# Side-chain changes in a nanobody against a YgiT-type zinc finger protein

The target was a bacterial YgiT-type zinc finger domain-containing protein, possibly a single domain of it. All structures here were modelled, so every effect on binding is a prediction rather than a measurement.

Target sequence: MGSAIRETYSEQHVTYTLEMDGKFYIVEHVPARVCLETGEQYFAPETVENIQKIIWGQRKPVKVIETPVYEFGLVATHP

Starting nanobody (VHH): EVQLVESGGGLVKPGGSLRLSCAASGFTISDYAMAWFRQAPGKEREFVSAITLGGSTFYADSVKGRFTISRDNAKNSLYLQMNSLRAEDTAVYYCARHSLYYGTSSSSGKVYWGQGTLVTVSS

In silico complex, binder last:
């Protein structure tokens, strides 16, 4: 076992999320190269450009979702 | 570390022009998508323009044909040329850097903001 550990990449579709000014923008089904060992996601230049077009091109969203938001804090217990 | 410093704002009459500058430090501007946003009093910050790593440009409908985004990689700076200014363009203008960059990206992005520069369009 003297070989260097090699990273393996898979072409996948992932979700990209941008948080800005307390709002979340979600782009689904984004093509990415994913390192199977680390989970790191890499976007091609064309994909980065398309994410920017989708977010800043003033497209209508295909859907709006509700997502729960929690505050970190003390949890009351009731014996 | 990451810093964005805007300049070039001021008072201008309707129909006039201004050129905004954003000096970047702590990172190489050509590695990131860059943008301009603006915030008028009492309103949320809104998108104005963006330039991608590959140099593609995008504009809000309200500014298309009047504003031009550009960058100078040698000076590590982003620019916004604003022509045919209108009263509704009055706002604080912010330079923004997205976390997306060439060759390595996360599935979740953040925005780094400058301090802003005030543009007032008034008679």
């Amino acid at each position: 076992m003297g070989s260097a550990i090699r990273e393996t990449y898979s072409e996948q579709h992932v979700t990209y999320t941008l948080e800005m000014d307390g709002k979340f923008y979600i782009v689904e089904h984004v093509p990415a190269r994913v390192c199977l060992e680390t989970g790191e996601q890499y976007f091609a230049p064309e994909t980065v450009e398309n994410i920017q077009k989708i977010i800043w091109g003033q497209r209508k969203p295909v859907k709006v979702i509700e997502t729960p938001v929690y505050e970190f804090g003390l949890v009351a217990t009731h014996p | 570390e990451v810093q964005l410093v805007e300049s070039g704002g001021g008072l201008v009459k309707p129909g006039g022009s201004l050129r905004l500058s954003c000096a970047a430090s702590g990172f190489t501007i050509s590695d990131y998508a860059m943008a301009w946003f603006r915030q008028a009093p009492g309103k949320e910050r809104e998108f104005v323009s963006a330039i991608t790593l590959g140099g593609s440009t995008f504009y809000a409908d309200s500014v298309k044909g009047r504003f031009t985004i550009s960058r100078d990689n040698a000076k590590n700076s982003l620019y916004l040329q604003m022509n045919s200014l209108r009263a509704e363009d009055t706002a604080v203008y912010y330079c923004a850097r997205h976390s997306l960059y060439y060759g390595t990206s996360s599935s979740s992005g953040k925005v780094y903001w400058g301090q802003g520069t005030l543009v007032t369009v008034s008679s």

Numbering runs sequentially along each chain and follows no antibody scheme.

The starting design lay across a strand and a helix of the target. Along the strand, CDR3 residues S107 and G109 made backbone hydrogen bonds with target T17, and G109 also with E19, while binder V111 rested against target L18 and M20. Binder L100 sat among target Y16, F43, V48 and I51. On the helix, target W56 was surrounded by binder F37, F47, A50 and H98, and CDR2 ran past target V48, E49, Q52 and K53. Framework residues E44 and R45 formed salt bridges with target K23 and D21, respectively.

Each mutant was built on and compared with the parent sequence, meaning the best design up to that point.

## 1. L100V/S107R

Both changes fell in CDR3, where L100 occupied the hydrophobic patch around target F43 and S107 paired with the backbone of target T17. Predicted binding went down.

The mutant could not be placed reliably on the target, so there were no new contacts to read. Valine may have been too short for the patch, or arginine too bulky beside the strand.

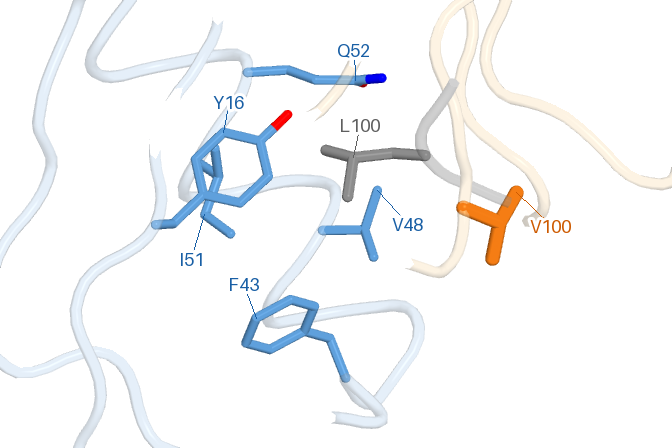
The L100V change near target Y16, F43, V48 and I51, with the old side chain in gray, the new one in orange and target residues in blue. Here and below, any dashes link polar atoms that lie close in one sampled model; the description keeps to bonds found in a majority of the models.

## 2. L100I/G109I

The same leucine became its isomer, and G109, which hydrogen-bonded to the backbone of target T17 and E19, acquired a branched side chain. L100I/G109I was a large loss for predicted binding.

No dependable pose emerged. Glycine allows backbones to approach closely, so isoleucine at 109 could have obstructed the pairing, although the altered branching at 100 may also have mattered.

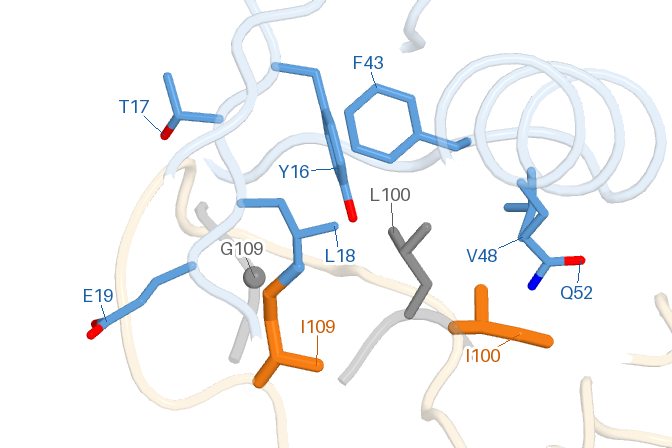
L100I and G109I, shown with target Y16 through E19, F43 and V48.

## 3. L100G/V111I

This mutant removed the L100 side chain from its hydrophobic patch and enlarged V111, which lay against target L18 and M20. Were the binder to take on both changes, the expected result would probably be a loss of binding.

Its position on the target was uncertain. An emptied patch would be a plausible cause, but L100 was never changed alone.

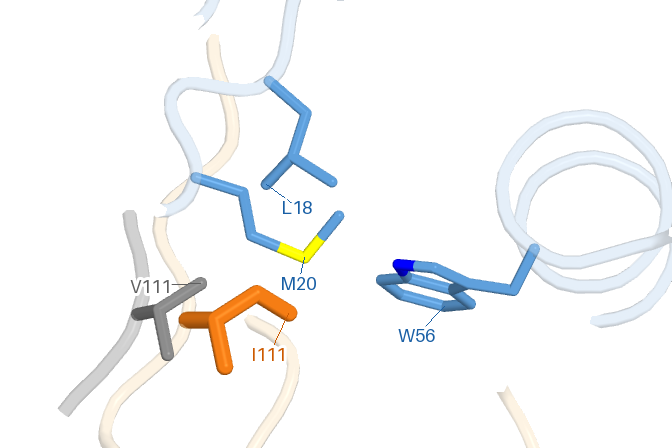
V111I beside target L18, M20 and W56.

## 4. F58Y/G109F

In CDR2, F58 leaned on target K53 and now gained a hydroxyl, while the strand-pairing G109 gained an aromatic ring. Modelled engagement of the target waned.

Without a trustworthy complex, the cause could only be inferred. Crowding at the strand was again a candidate, as was the more polar ring at 58.

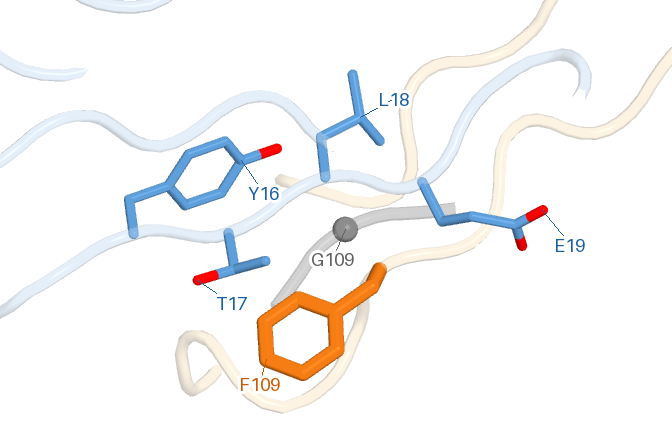
G109F alongside target Y16, T17, L18 and E19.

## 5. T52K/G109Y

CDR2 residue T52, which touched target E49 and Q52, became lysine, and G109, opposite target T17 and E19, became tyrosine. Computed binding went down sharply.

The model settled on no convincing arrangement. Any attraction between the lysine and target E49 was apparently outweighed, perhaps by the ring at 109 or by the lysine's own length.

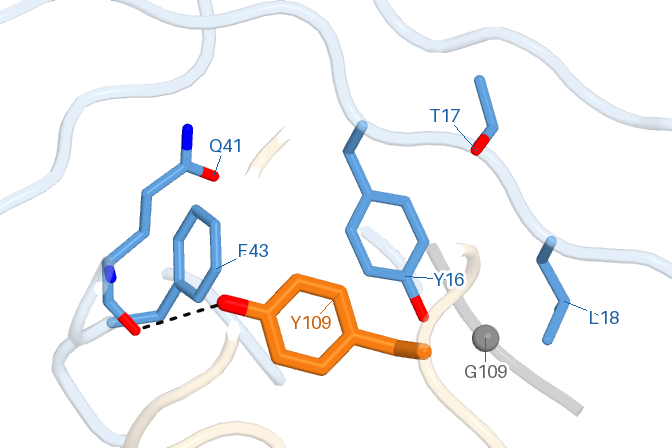
G109Y with target Y16, T17, L18, Q41 and F43.

## 6. Y102M/S108Q

In CDR3, Y102 rested on target P45, whereas S108 only grazed target Y16 and T17. Y102M/S108Q was about binding-neutral in the prediction, and the starting design remained the parent sequence.

Methionine kept the contact with P45, and glutamine stayed as peripheral as serine had been. This suggested that a nonaromatic, hydrophobic side chain could also cover the proline.

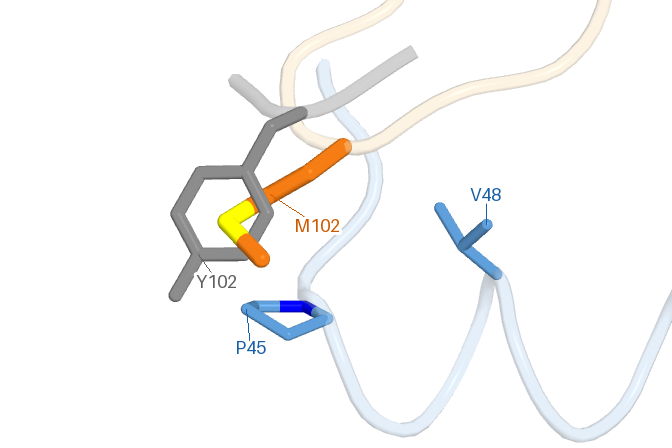
Y102M next to target P45 and V48.

## 7. H98Y/S106I

H98 in CDR3 lay against target L18 and W56, and S106 brushed target Y16, Q41 and F43. With tyrosine and isoleucine in their places, the predicted result was a loss of binding.

The pose was too uncertain to interpret. Both replacements were larger, so either tight space near W56 or a disturbed loop could have been responsible.

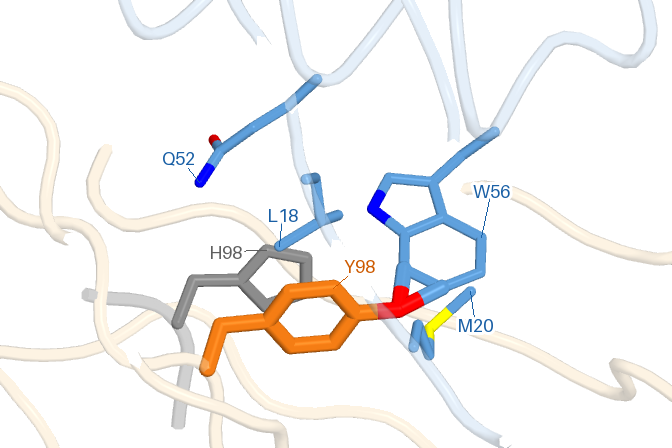
H98Y among target L18, M20, Q52 and W56.

## 8. Y101R/T104P

Within CDR3, Y101 had no consistent contact with the target, and T104 lightly touched target Y42. Predicted engagement intensified greatly, and this mutant became the parent sequence.

P104 packed against target E40 and Y42, while R101 only skimmed target V48. Nearby, binder G103 gained a backbone hydrogen bond with target F43, and binder S107 added packing against target Y16 and a further hydrogen bond to T17. Binder T52 lost its packing against target E49. Proline restricts the backbone and may have held the loop in a shape suited to the target's strands, though its contribution could not be separated from the arginine's.

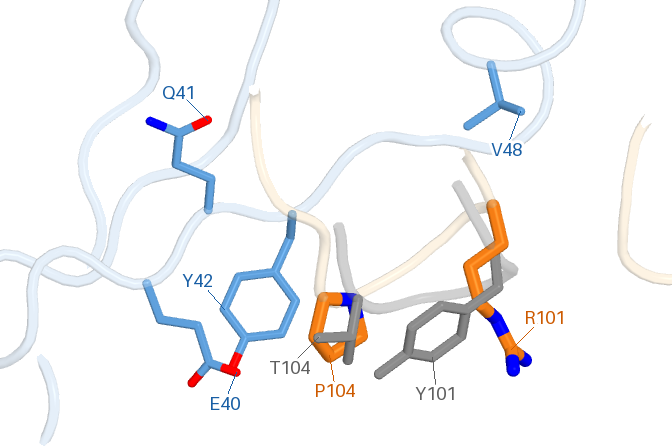
T104P and Y101R with target E40, Q41, Y42 and V48.

## 9. F58D/S107T

In the new parent sequence, F58 covered target K53, W56 and G57, while S107 lay against target Y16 and hydrogen-bonded to T17. Binding went down in the model.

D58 retained only a glancing contact with G57. T107 kept the hydrogen bonds but packed against target V14 instead of Y16. The hydrogen bonds from binder H98 to target W56 and from binder G103 to target F43 disappeared. A small carboxylate probably could not replace the ring's broad surface, although the CDR3 shift may have shared the blame.

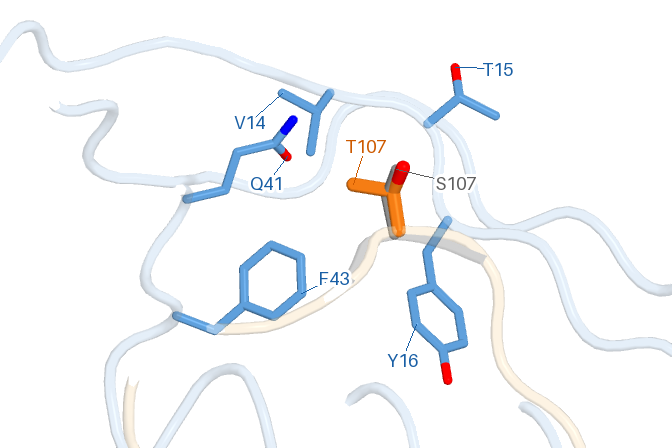
S107T near target V14, T15, Y16, Q41 and F43.

## 10. F58Y/S105G

F58, over target K53, W56 and G57, became tyrosine. S105, which paired with the backbone of target Q41 and touched F43, became glycine. F58Y/S105G was a large predicted loss for binding.

Y58 held only K53, and G105 kept its backbone bond but no longer packed against F43. Target W56 also lost its hydrogen bond with binder H98 and its contact with binder V111. A looser enclosure of W56 and a more flexible CDR3 were both plausible causes.

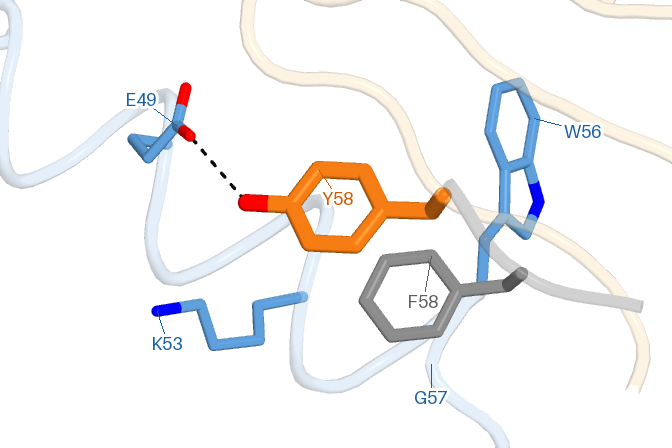
F58Y beside target E49, K53, W56 and G57.

## 11. Y32F/S106F

Y32 in CDR1 made marginal contact with target Q52, as did S106 in CDR3 with target Y16 and F43. Were both to become phenylalanine, the expected result would be a severe loss of binding.

No reliable complex was obtained, and the faint original contacts did not explain so large an effect.

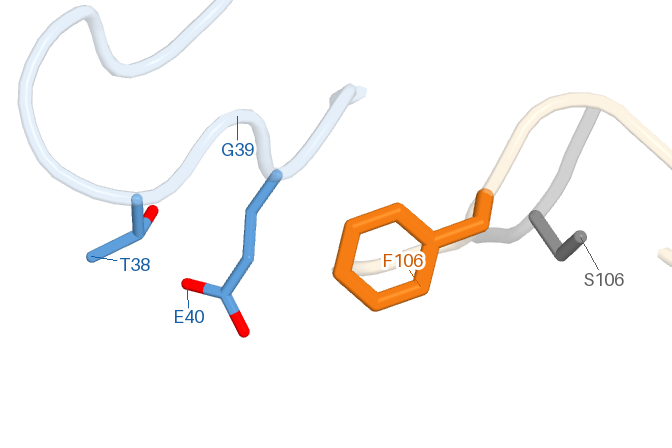
S106F with target T38, G39 and E40.

## 12. A33R/L53A

Both residues met target Q52, A33 in CDR1 through packing and L53 in CDR2 through a backbone hydrogen bond. Computed engagement waned steeply.

The mutant's placement was unresolved. Arginine needs far more room than alanine, so crowding against the helix seemed a likely explanation.

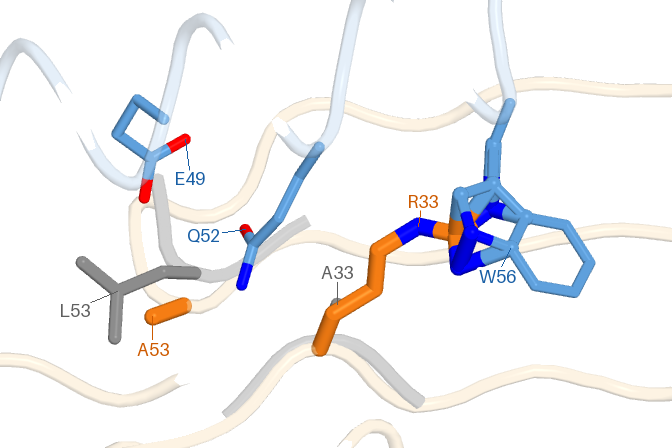
A33R and L53A near target E49, Q52 and W56.

## 13. A33Q/G109K

Long polar side chains replaced A33, beside target Q52, and G109, paired with target T17 and E19. Predicted binding fell a long way.

Again there was no credible pose. Every mutant that enlarged either residue had fared poorly, which suggested that both sites were short of space, though neither was tested alone.

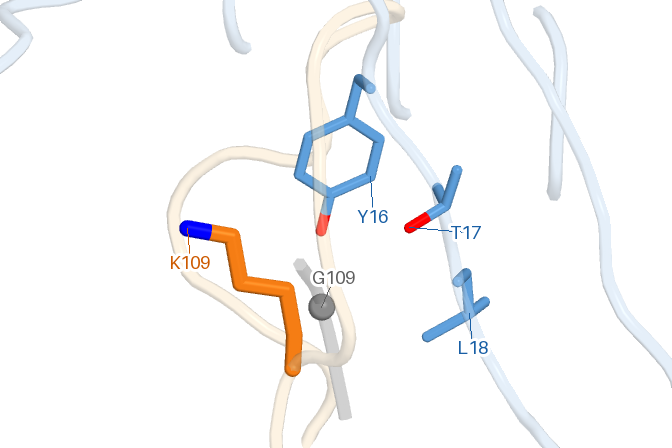
G109K, with the mutant laid onto the earlier design's pose, beside target Y16, T17 and L18.

## 14. L53A/Y102W

L53 made a backbone hydrogen bond to target Q52, and Y102 sat on target P45. L53A/Y102W was a gain for predicted binding, and both changes entered the parent sequence.

A53 preserved the hydrogen bond, while W102 reached target V48 as well as P45. The broader indole ring may have covered this hydrophobic end of the helix more fully, although the alanine could also have helped. That L53A was tolerated here pointed to A33R as the trouble in mutant 12.

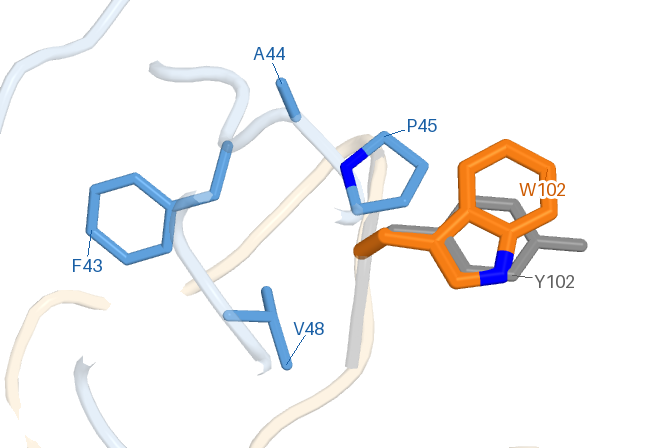
Y102W with target F43, A44, P45 and V48.

## 15. F58K/H98F

F58 spanned target K53, W56 and G57, and H98 now both packed against and hydrogen-bonded to target Y16 and W56. Taking on lysine and phenylalanine resulted in a large loss of modelled binding.

K58 scarcely reached W56. F98 lay against target L18 and W56, but its ring could not make histidine's hydrogen bonds. Losing those bonds, losing the ring at 58 and placing a positive charge near target K53 could each have contributed.

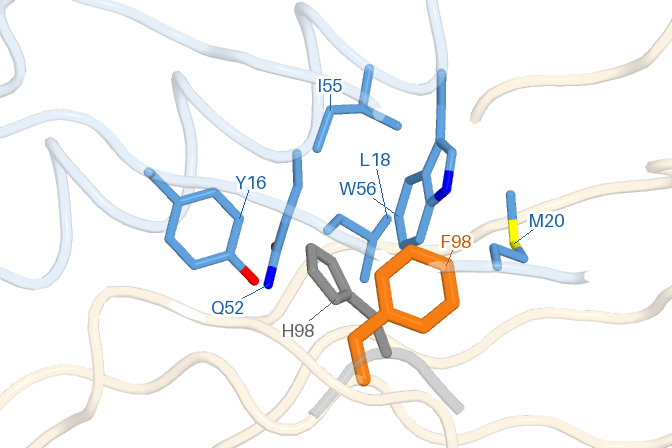
H98F among target Y16, L18, M20, I55 and W56.

## 16. W102L/S106N

W102 covered target P45 and V48, while S106 sat at the fringe of target Y16, Q41 and F43. Engagement by this mutant was predicted to wane.

Both new residues kept the same neighbours, but binder G103 lost its backbone bond with target F43. The contacts explained the result only partly: leucine may have buried less surface, or either change may have nudged the loop.

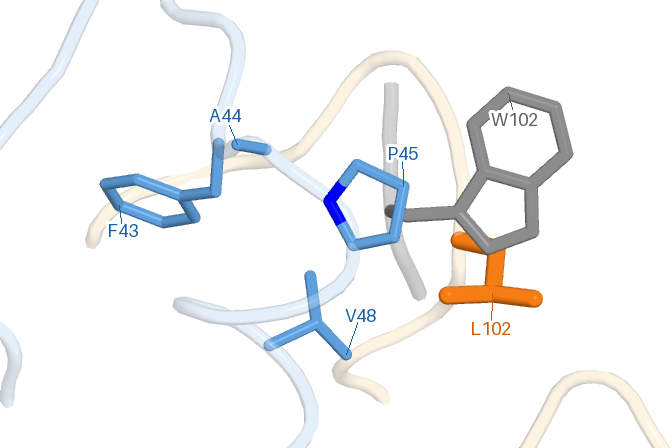
W102L with target F43, A44, P45 and V48.

## 17. F58E/S108P

Glutamate replaced F58 over target K53, W56 and G57, and proline replaced S108, which lightly touched target Y16 and T17. Computed binding dropped substantially.

E58 kept only G57. P108 packed against target T17 and E19, but neighbouring binder S107 lost its backbone pairing with T17. Binder H98 also lost its hydrogen bond to target W56, and binder W102 its contact with target V48. Proline may have distorted the strand pairing, while glutamate probably left the helix less well covered.

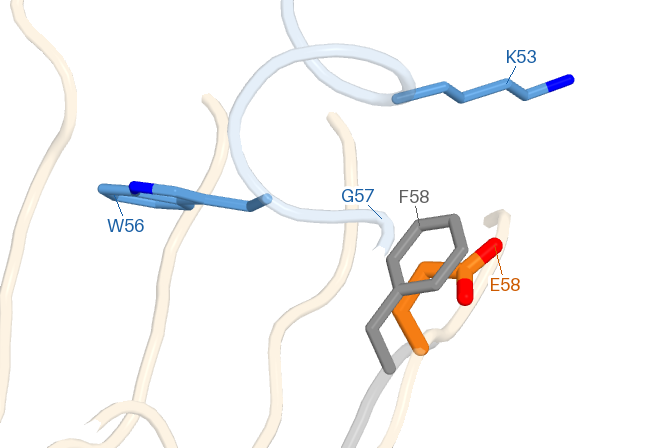
F58E beside target K53, W56 and G57.

## The resulting design

The best design overall was mutant 14, carrying L53A/Y101R/Y102W/T104P relative to the start. Its predicted binding was far better than the starting design's, and its interface was modelled with moderate confidence.

Final sequence: EVQLVESGGGLVKPGGSLRLSCAASGFTISDYAMAWFRQAPGKEREFVSAITAGGSTFYADSVKGRFTISRDNAKNSLYLQMNSLRAEDTAVYYCARHSLRWGPSSSSGKVYWGQGTLVTVSS

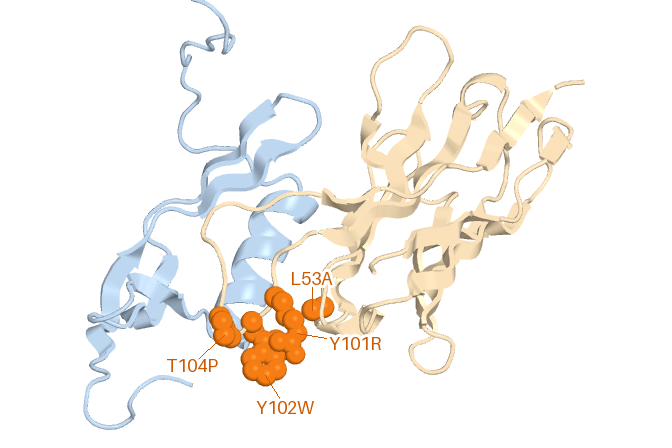
The whole final complex, with the target in pale blue, the binder in pale orange and the side chains that differ from the start as orange spheres.

## What this target wants from a binder

Because changes came in pairs, preferences at single positions remain inferences. The predictions favored a CDR3 that paired its backbone with two stretches of the target: G103 and S105 with target F43 and Q41, and S107 and G109 with target T17 and E19. Proline at 104, together with arginine at 101, suited that arrangement, as did keeping serines at 105 to 107 and glycine at 109.

For the hydrophobic surfaces, they favored leucine at 100 in the patch formed by target Y16, F43, V48 and I51, and tryptophan at 102 over target P45 and V48, introduced alongside alanine at 53. Target W56 was best enclosed by phenylalanine at 58 and a hydrogen-bonding histidine at 98, supported by binder F37, F47, A50 and V111.

The predictions went against mutants that enlarged binder A33, S106 or G109, replaced L100, put a charge or a hydroxyl at 58, swapped H98 for a larger aromatic ring, or placed proline at 108 within the strand-pairing segment.